Interviewer: A lone tryptophan sits on a strand of this site on bacterial diadenosine tetraphosphate (Ap4A) hydrolase.

The target sequence is: MKKKECIFCLKKENEFVLENKLAAAFWDAHPVSKGHLLIITKEHKDNFFELDDAEVLAINSLLRAGKKMLLKKYQPAGFNIGINVGKTAGQTVMHCHIHLIPRYLGDVPDPRGGIRKMLPAAHK

The starting 65-residue minibinder is: GENEITLHTPVFSPEELAEAMREYARENGLNADPDSPEMAAVAAKFEAAMERFLEELREIIREGQ

The two are predicted to dock like this:
């Protein structure tokens, strides 16, 4: 819980694409698609389940604004929205962040299933 | 209100802008020297275009609130 050592707590206004009172959005440093956006709380919270309702609403507002921005800038055909909670689920920075990932026609051969493919299925 | 949204200039990265300006200069046969008067004029055009894009985007965001 040391804010000084959290790379997301250290993000500054000049790195933000969008912000409101409680949340900010910036470009992912390792994007999986063109326009991959991260949305964080300004306060240090370890994960999504530690947010209060006002923070959840602030993130939702930036998700909606981020969608409009990405549509205007890149014309994606769809989006994935995801949150990794805990190291076992792949969270590497322990500051709550939401992925907004624009998707484009043909970016994978078969997009069916979407988020379900994060675990290679041995069952349905 | 508390969830009023601010849109910042990093919507366009400096690298994106620099490459777009150089490409524009090439396509139009302009002197691409960054200190040239031609590139100063190109920079002014791109700054104006970026400002228009950001203002249109702000309007779209407000309409959805």
């Amino acid at each position: 819980m040391k804010k000084k050592e959290c790379i997301f707590c250290l993000k500054k206004e000049n790195e933000f694409v969008l912000e409101n009172k409680l949340a900010a959005a910036f470009w992912d440093a390792h994007p999986v698609s063109k326009g991959h956006l991260l949305i964080i709380t300004k306060e240090h919270k370890d994960n999504f389940f530690e947010l209060d309702d006002a923070e959840v609403l602030a993130i939702n507002s930036l998700l909606r604004a981020g969608k409009k921005m990405l549509l205007k800038k890149y014309q994606p055909a769809g989006f994935n929205i995801g949150i990794n909670v805990g190291k076992t689920a792949g969270q590497t920075v322990m500051h709550c962040h939401i992925h907004l990932i624009p998707r484009y026609l043909g970016d994978v051969p078969d997009p069916r299933g979407g988020i379900r493919k994060m675990l290679p299925a041995a069952h349905k | 209100g508390e969830n009023e949204i601010t849109l910042h200039t990093p919507v366009f990265s400096p690298e994106e802008l620099a490459e777009a300006m150089r490409e524009y200069a090439r396509e139009n046969g302009l002197n691409a020297d960054p200190d040239s008067p031609e590139m100063a004029a190109v920079a002014a055009k791109f700054e104006a275009a970026m400002e228009r894009f950001l203002e249109e985007l702000r309007e779209i965001i407000r309409e959805g609130q």

How do they meet?

Designer: Every structure and binding effect here is computed, with nothing measured. A binder strand pairs with target V17 and E19, the following loop reaches that tryptophan, W27, and the binder's second helix lies along the target helix bearing M69 and K72.

Interviewer: Does G64->M favour binding or disfavour it?

Designer: Neither, the prediction suggests. At the end of the second helix, glycine only grazes target K68, while methionine rests against R64, A65 and K68. The added contact brings no clear benefit, so the working design is unchanged.

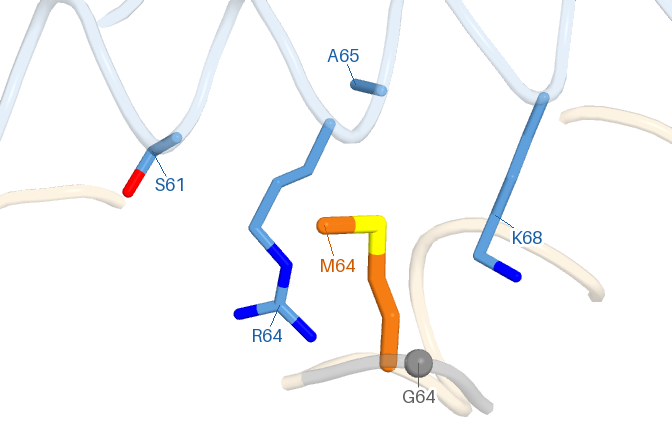
G64->M near target S61, R64, A65 and K68, with the old side chain gray, the new one orange and target residues blue. Only one of the repeated predictions is pictured each time, with dashes for its possible hydrogen bonds; only those that persist from model to model count as bonds in the text.

Interviewer: With S13->P, would you call the result a stronger or weaker binder?

Designer: Stronger, as modelled, so it stays. The loop serine has no steady partner, whereas proline lies against target W27, and binder P10 gains contact with target E15 and F16. Proline's ring may both suit the aromatic surface and stiffen the loop.

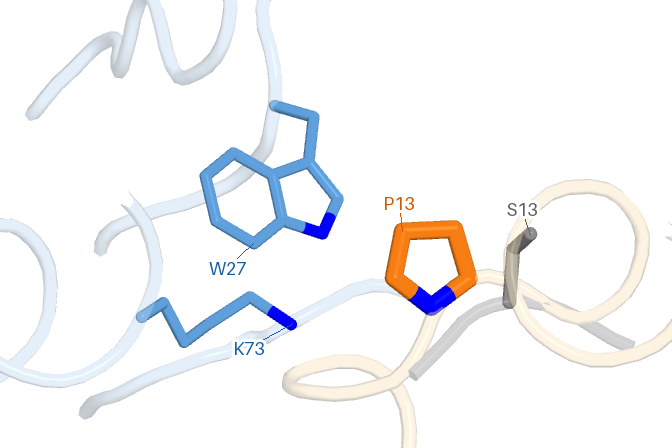
S13->P with target W27 and K73.

Interviewer: Is the effect of E2->D on affinity positive, negative, or null?

Designer: Null, by prediction. In the opening loop, glutamate brushes target K21, while aspartate forms a salt bridge with it. Competition from water may offset that gain. The working design keeps E2.

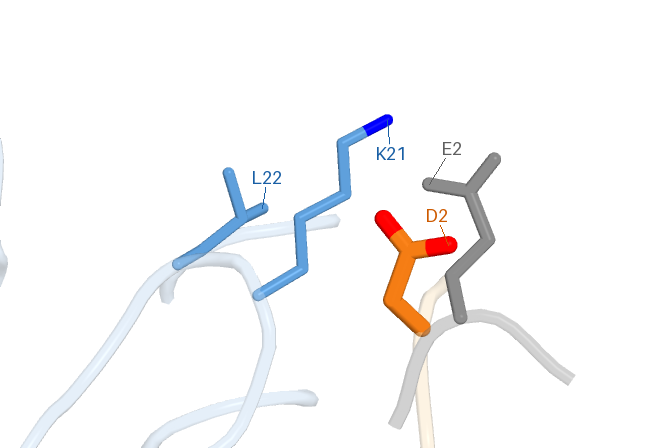
E2->D with target K21 and L22.

Interviewer: Does E16->R favour binding or disfavour it?

Designer: It heavily disfavours predicted binding and is dropped. This first-helix glutamate forms a salt bridge with target K73 and a hydrogen bond with Y74. With arginine, the binder cannot be placed reliably, plausibly because like charges now meet.

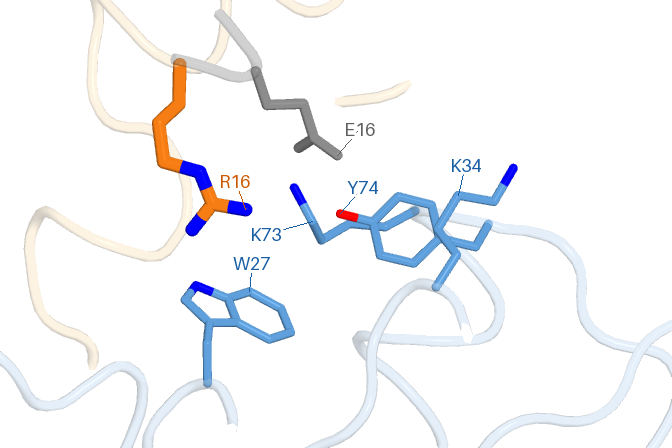
E16->R with target W27, K34, K73 and Y74.

Interviewer: Would N3->L/G64->M make a stronger or weaker binder?

Designer: Stronger in the prediction, and both carry forward. Binder loop position 3 trades target S61 for A58, a suitably nonpolar partner for leucine. Methionine again meets target R64, A65 and K68, while binder I5 loses A65. Since methionine alone made little difference, the gain probably comes from leucine or the combination.

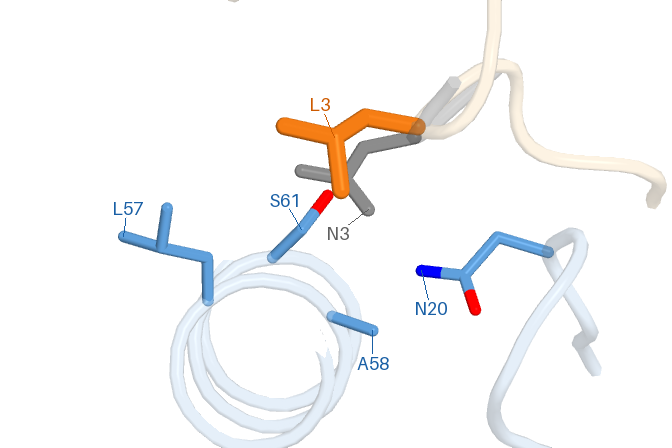
N3->L with target N20, L57, A58 and S61.

Interviewer: Is the effect of E4->Y/F53->M positive, negative, or null?

Designer: Strongly negative for computed binding, so neither stays. Beforehand, binder loop residue E4 skims target E19, N20 and K21, and second-helix F53 presses against target K72 and K73. Afterwards, no dependable arrangement emerges. Losing the ring is a possible cause, but this step cannot separate the changes.

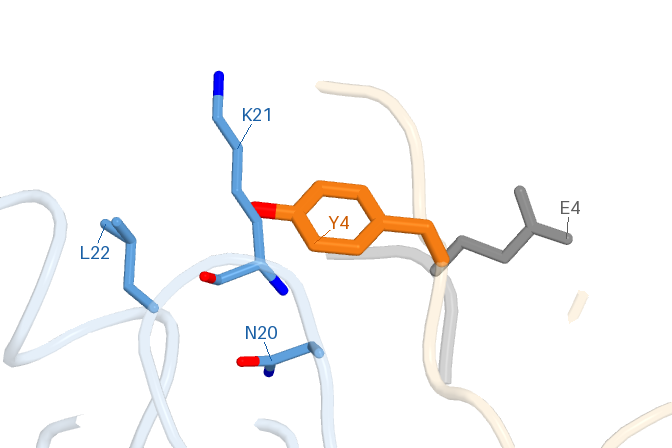
E4->Y with target N20, K21 and L22.

Interviewer: Does H8->K/E16->F favour binding or disfavour it?

Designer: It greatly disfavours it, as modelled, and both are discarded. Binder strand residue H8 lies against target F16, V17 and E19, hydrogen bonding to the latter two, while binder E16 pairs with target K73. With both replaced, the binder's position is uncertain, and either loss could be responsible.

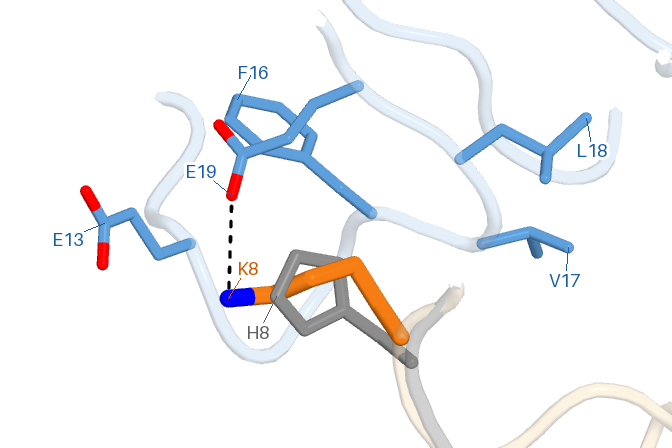
H8->K with target E13, F16, V17, L18 and E19.

Interviewer: Would P10->N give a stronger or weaker binder?

Designer: Far stronger, by prediction, and it joins the working design. The loop keeps its backbone hydrogen bond to target W27 and exchanges contact with F16 for a hydrogen bond to the target's E15 backbone. Asparagine's amide can donate such bonds and proline cannot, which may explain the gain. Binder F12 also reaches target K73, although binder P13 and E16 let go of target W27 and Y74, respectively.

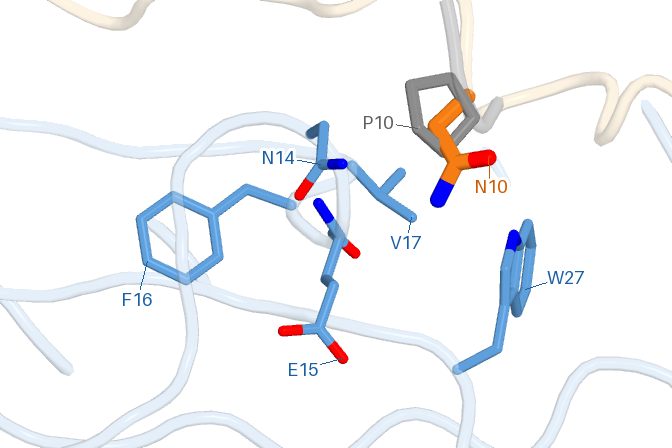
P10->N with target N14, E15, F16, V17 and W27.

Interviewer: Is the effect of E2->P positive, negative, or null?

Designer: Null for expected affinity, so E2 remains. Both residues touch target K21 and share a backbone hydrogen bond with it, which apparently depends little on the side chain.

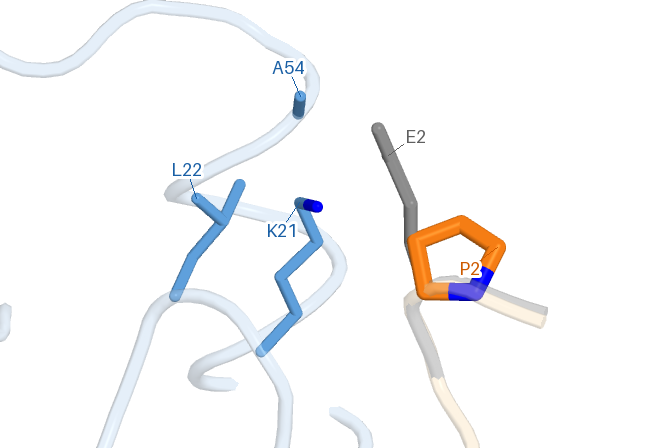
E2->P with target K21, L22 and A54.

Interviewer: Does L7->V favour binding or disfavour it?

Designer: It favours predicted binding and is kept. Both strand residues sit against target L18, but with valine, binder I5 also reaches L18 and binder V11 meets target V17. Valine, smaller and well suited to strands, may let its neighbours settle closer.

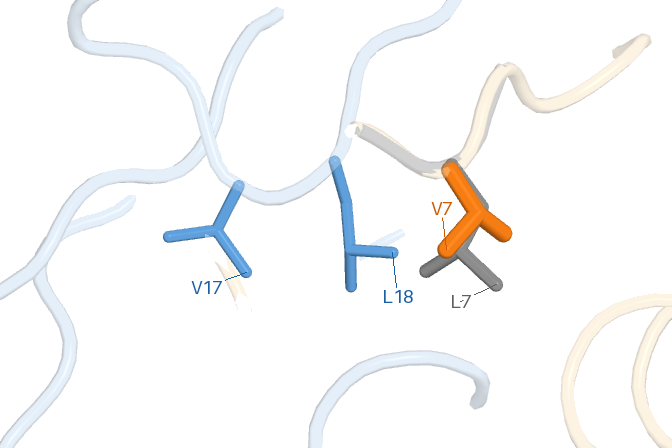
L7->V with target V17 and L18.

Interviewer: With F53->Y, is the binder stronger or weaker?

Designer: Weaker, as computed, so phenylalanine stays. Tyrosine still leans on target K72, now joined by binder L57, but swaps packing against target K73 for a hydrogen bond to its backbone. Binder F12 loses K73 too. Accommodating the hydroxyl seems to cost useful nonpolar contact.

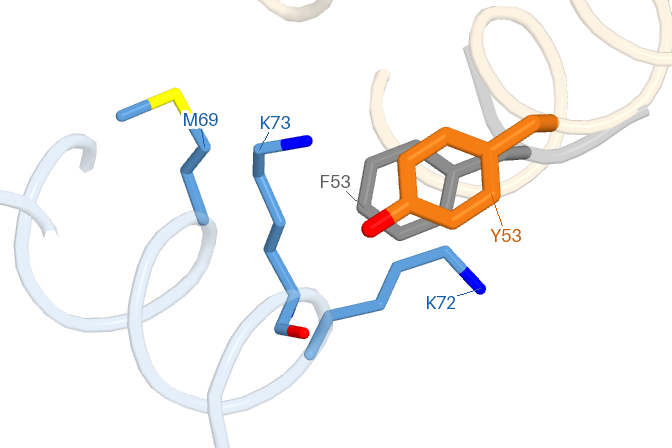
F53->Y with target M69, K72 and K73.

Interviewer: Is the effect of I5->D positive, negative, or null?

Designer: Sharply negative for modelled affinity, and it is dropped. Just before the strand, isoleucine nestles against target L18 and L62. Aspartate merely grazes target E19, and binder E2 stops packing against target K21. A charged group is probably a poor match for those leucines.

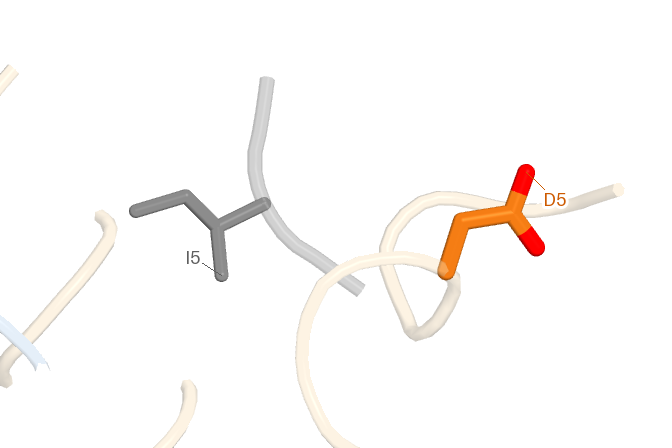
I5->D, with the old binder laid onto the new pose.

Interviewer: Does F53->L favour binding or disfavour it?

Designer: It strongly disfavours it in the prediction, so F53 remains. Phenylalanine spans target K72 and K73, while leucine hardly reaches K72. Taken with tyrosine, this suggests the lysines' hydrocarbon stems prefer a broad ring without a polar tip.

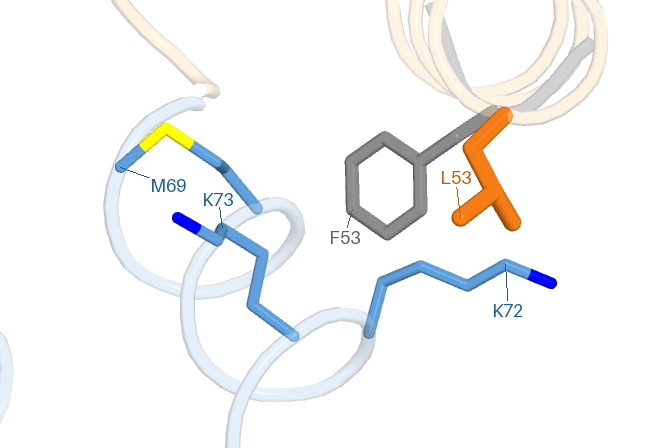
F53->L with target M69, K72 and K73.

Interviewer: Would I60->V make the binder stronger or weaker?

Designer: Neither; predicted binding is comparable to before. Both second-helix residues contact target K68, so the extra carbon seems dispensable. The working design keeps isoleucine.

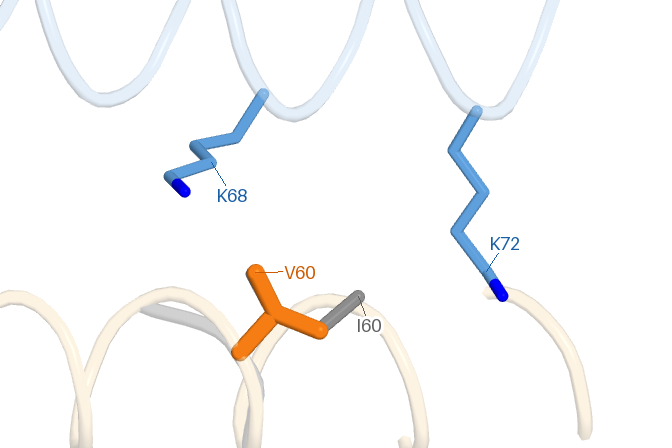
I60->V with target K68 and K72.

Interviewer: Is the effect of E4->D positive, negative, or null?

Designer: Null, as computed, and E4 stays. Either acid only skims target E19, N20 and K21, so shortening it has little to disturb.

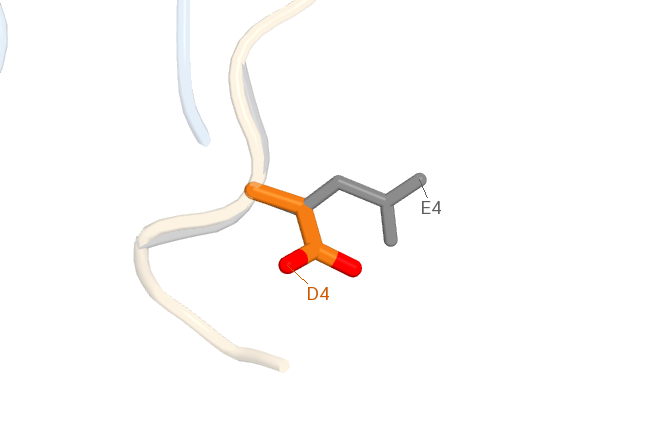
A close-up of E4->D.

Interviewer: Does N10->Q/M64->A favour binding or disfavour it?

Designer: It disfavours modelled binding, and neither is kept. The longer glutamine retains the bond to target W27 but moves its other hydrogen bond from the E15 backbone to that of N14, touching N14 and V17. Alanine meets target K68 in place of R64 and A65. Either shift could account for the loss.

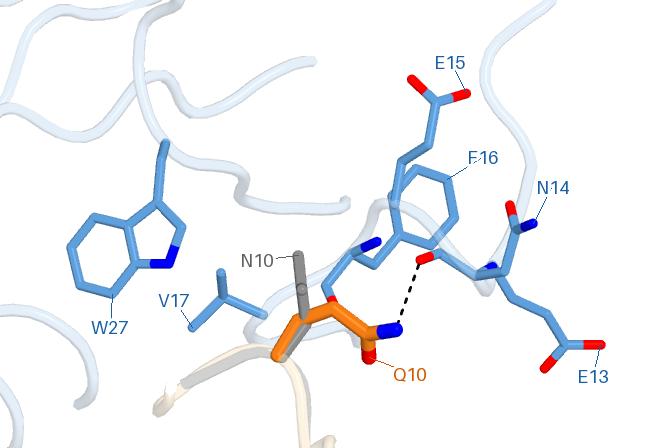
N10->Q with target E13, N14, E15, F16, V17 and W27.

Interviewer: Which design comes out best overall?

Designer: The one carrying N3->L/L7->V/P10->N/S13->P/G64->M. It is predicted to bind far better than the start, with a confidently modelled interface.

Its sequence is: GELEITVHTNVFPPEELAEAMREYARENGLNADPDSPEMAAVAAKFEAAMERFLEELREIIREMQ

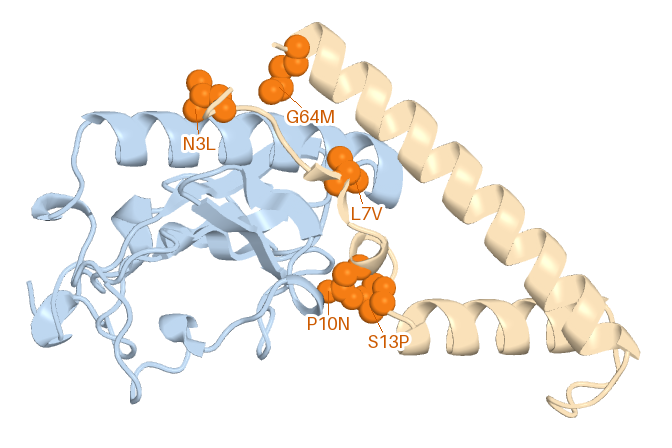
The final complex, with the target pale blue, the binder pale orange and side chains that differ from the start as orange spheres.

Interviewer: What does this target want from a binder?

Designer: The predictions favour a strand paired to target E19 and V17 through binder T6 and H8, with nonpolar I5 and compact V7 against target L18. In the following loop, they favour asparagine at 10, bonding to the target backbone, and proline at 13, though its contact with target W27 does not last. Around target K73, they favour an acid at binder position 16 and phenylalanine at 53. Binder L3 and M64 help as a pair, while positions 2, 4 and 60 tolerate the single changes tried.

They argue against aspartate at 5, arginine at 16, and tyrosine or leucine at 53. The changes E4->Y/F53->M, H8->K/E16->F and N10->Q/M64->A also weaken predicted binding, but can be judged only as pairs.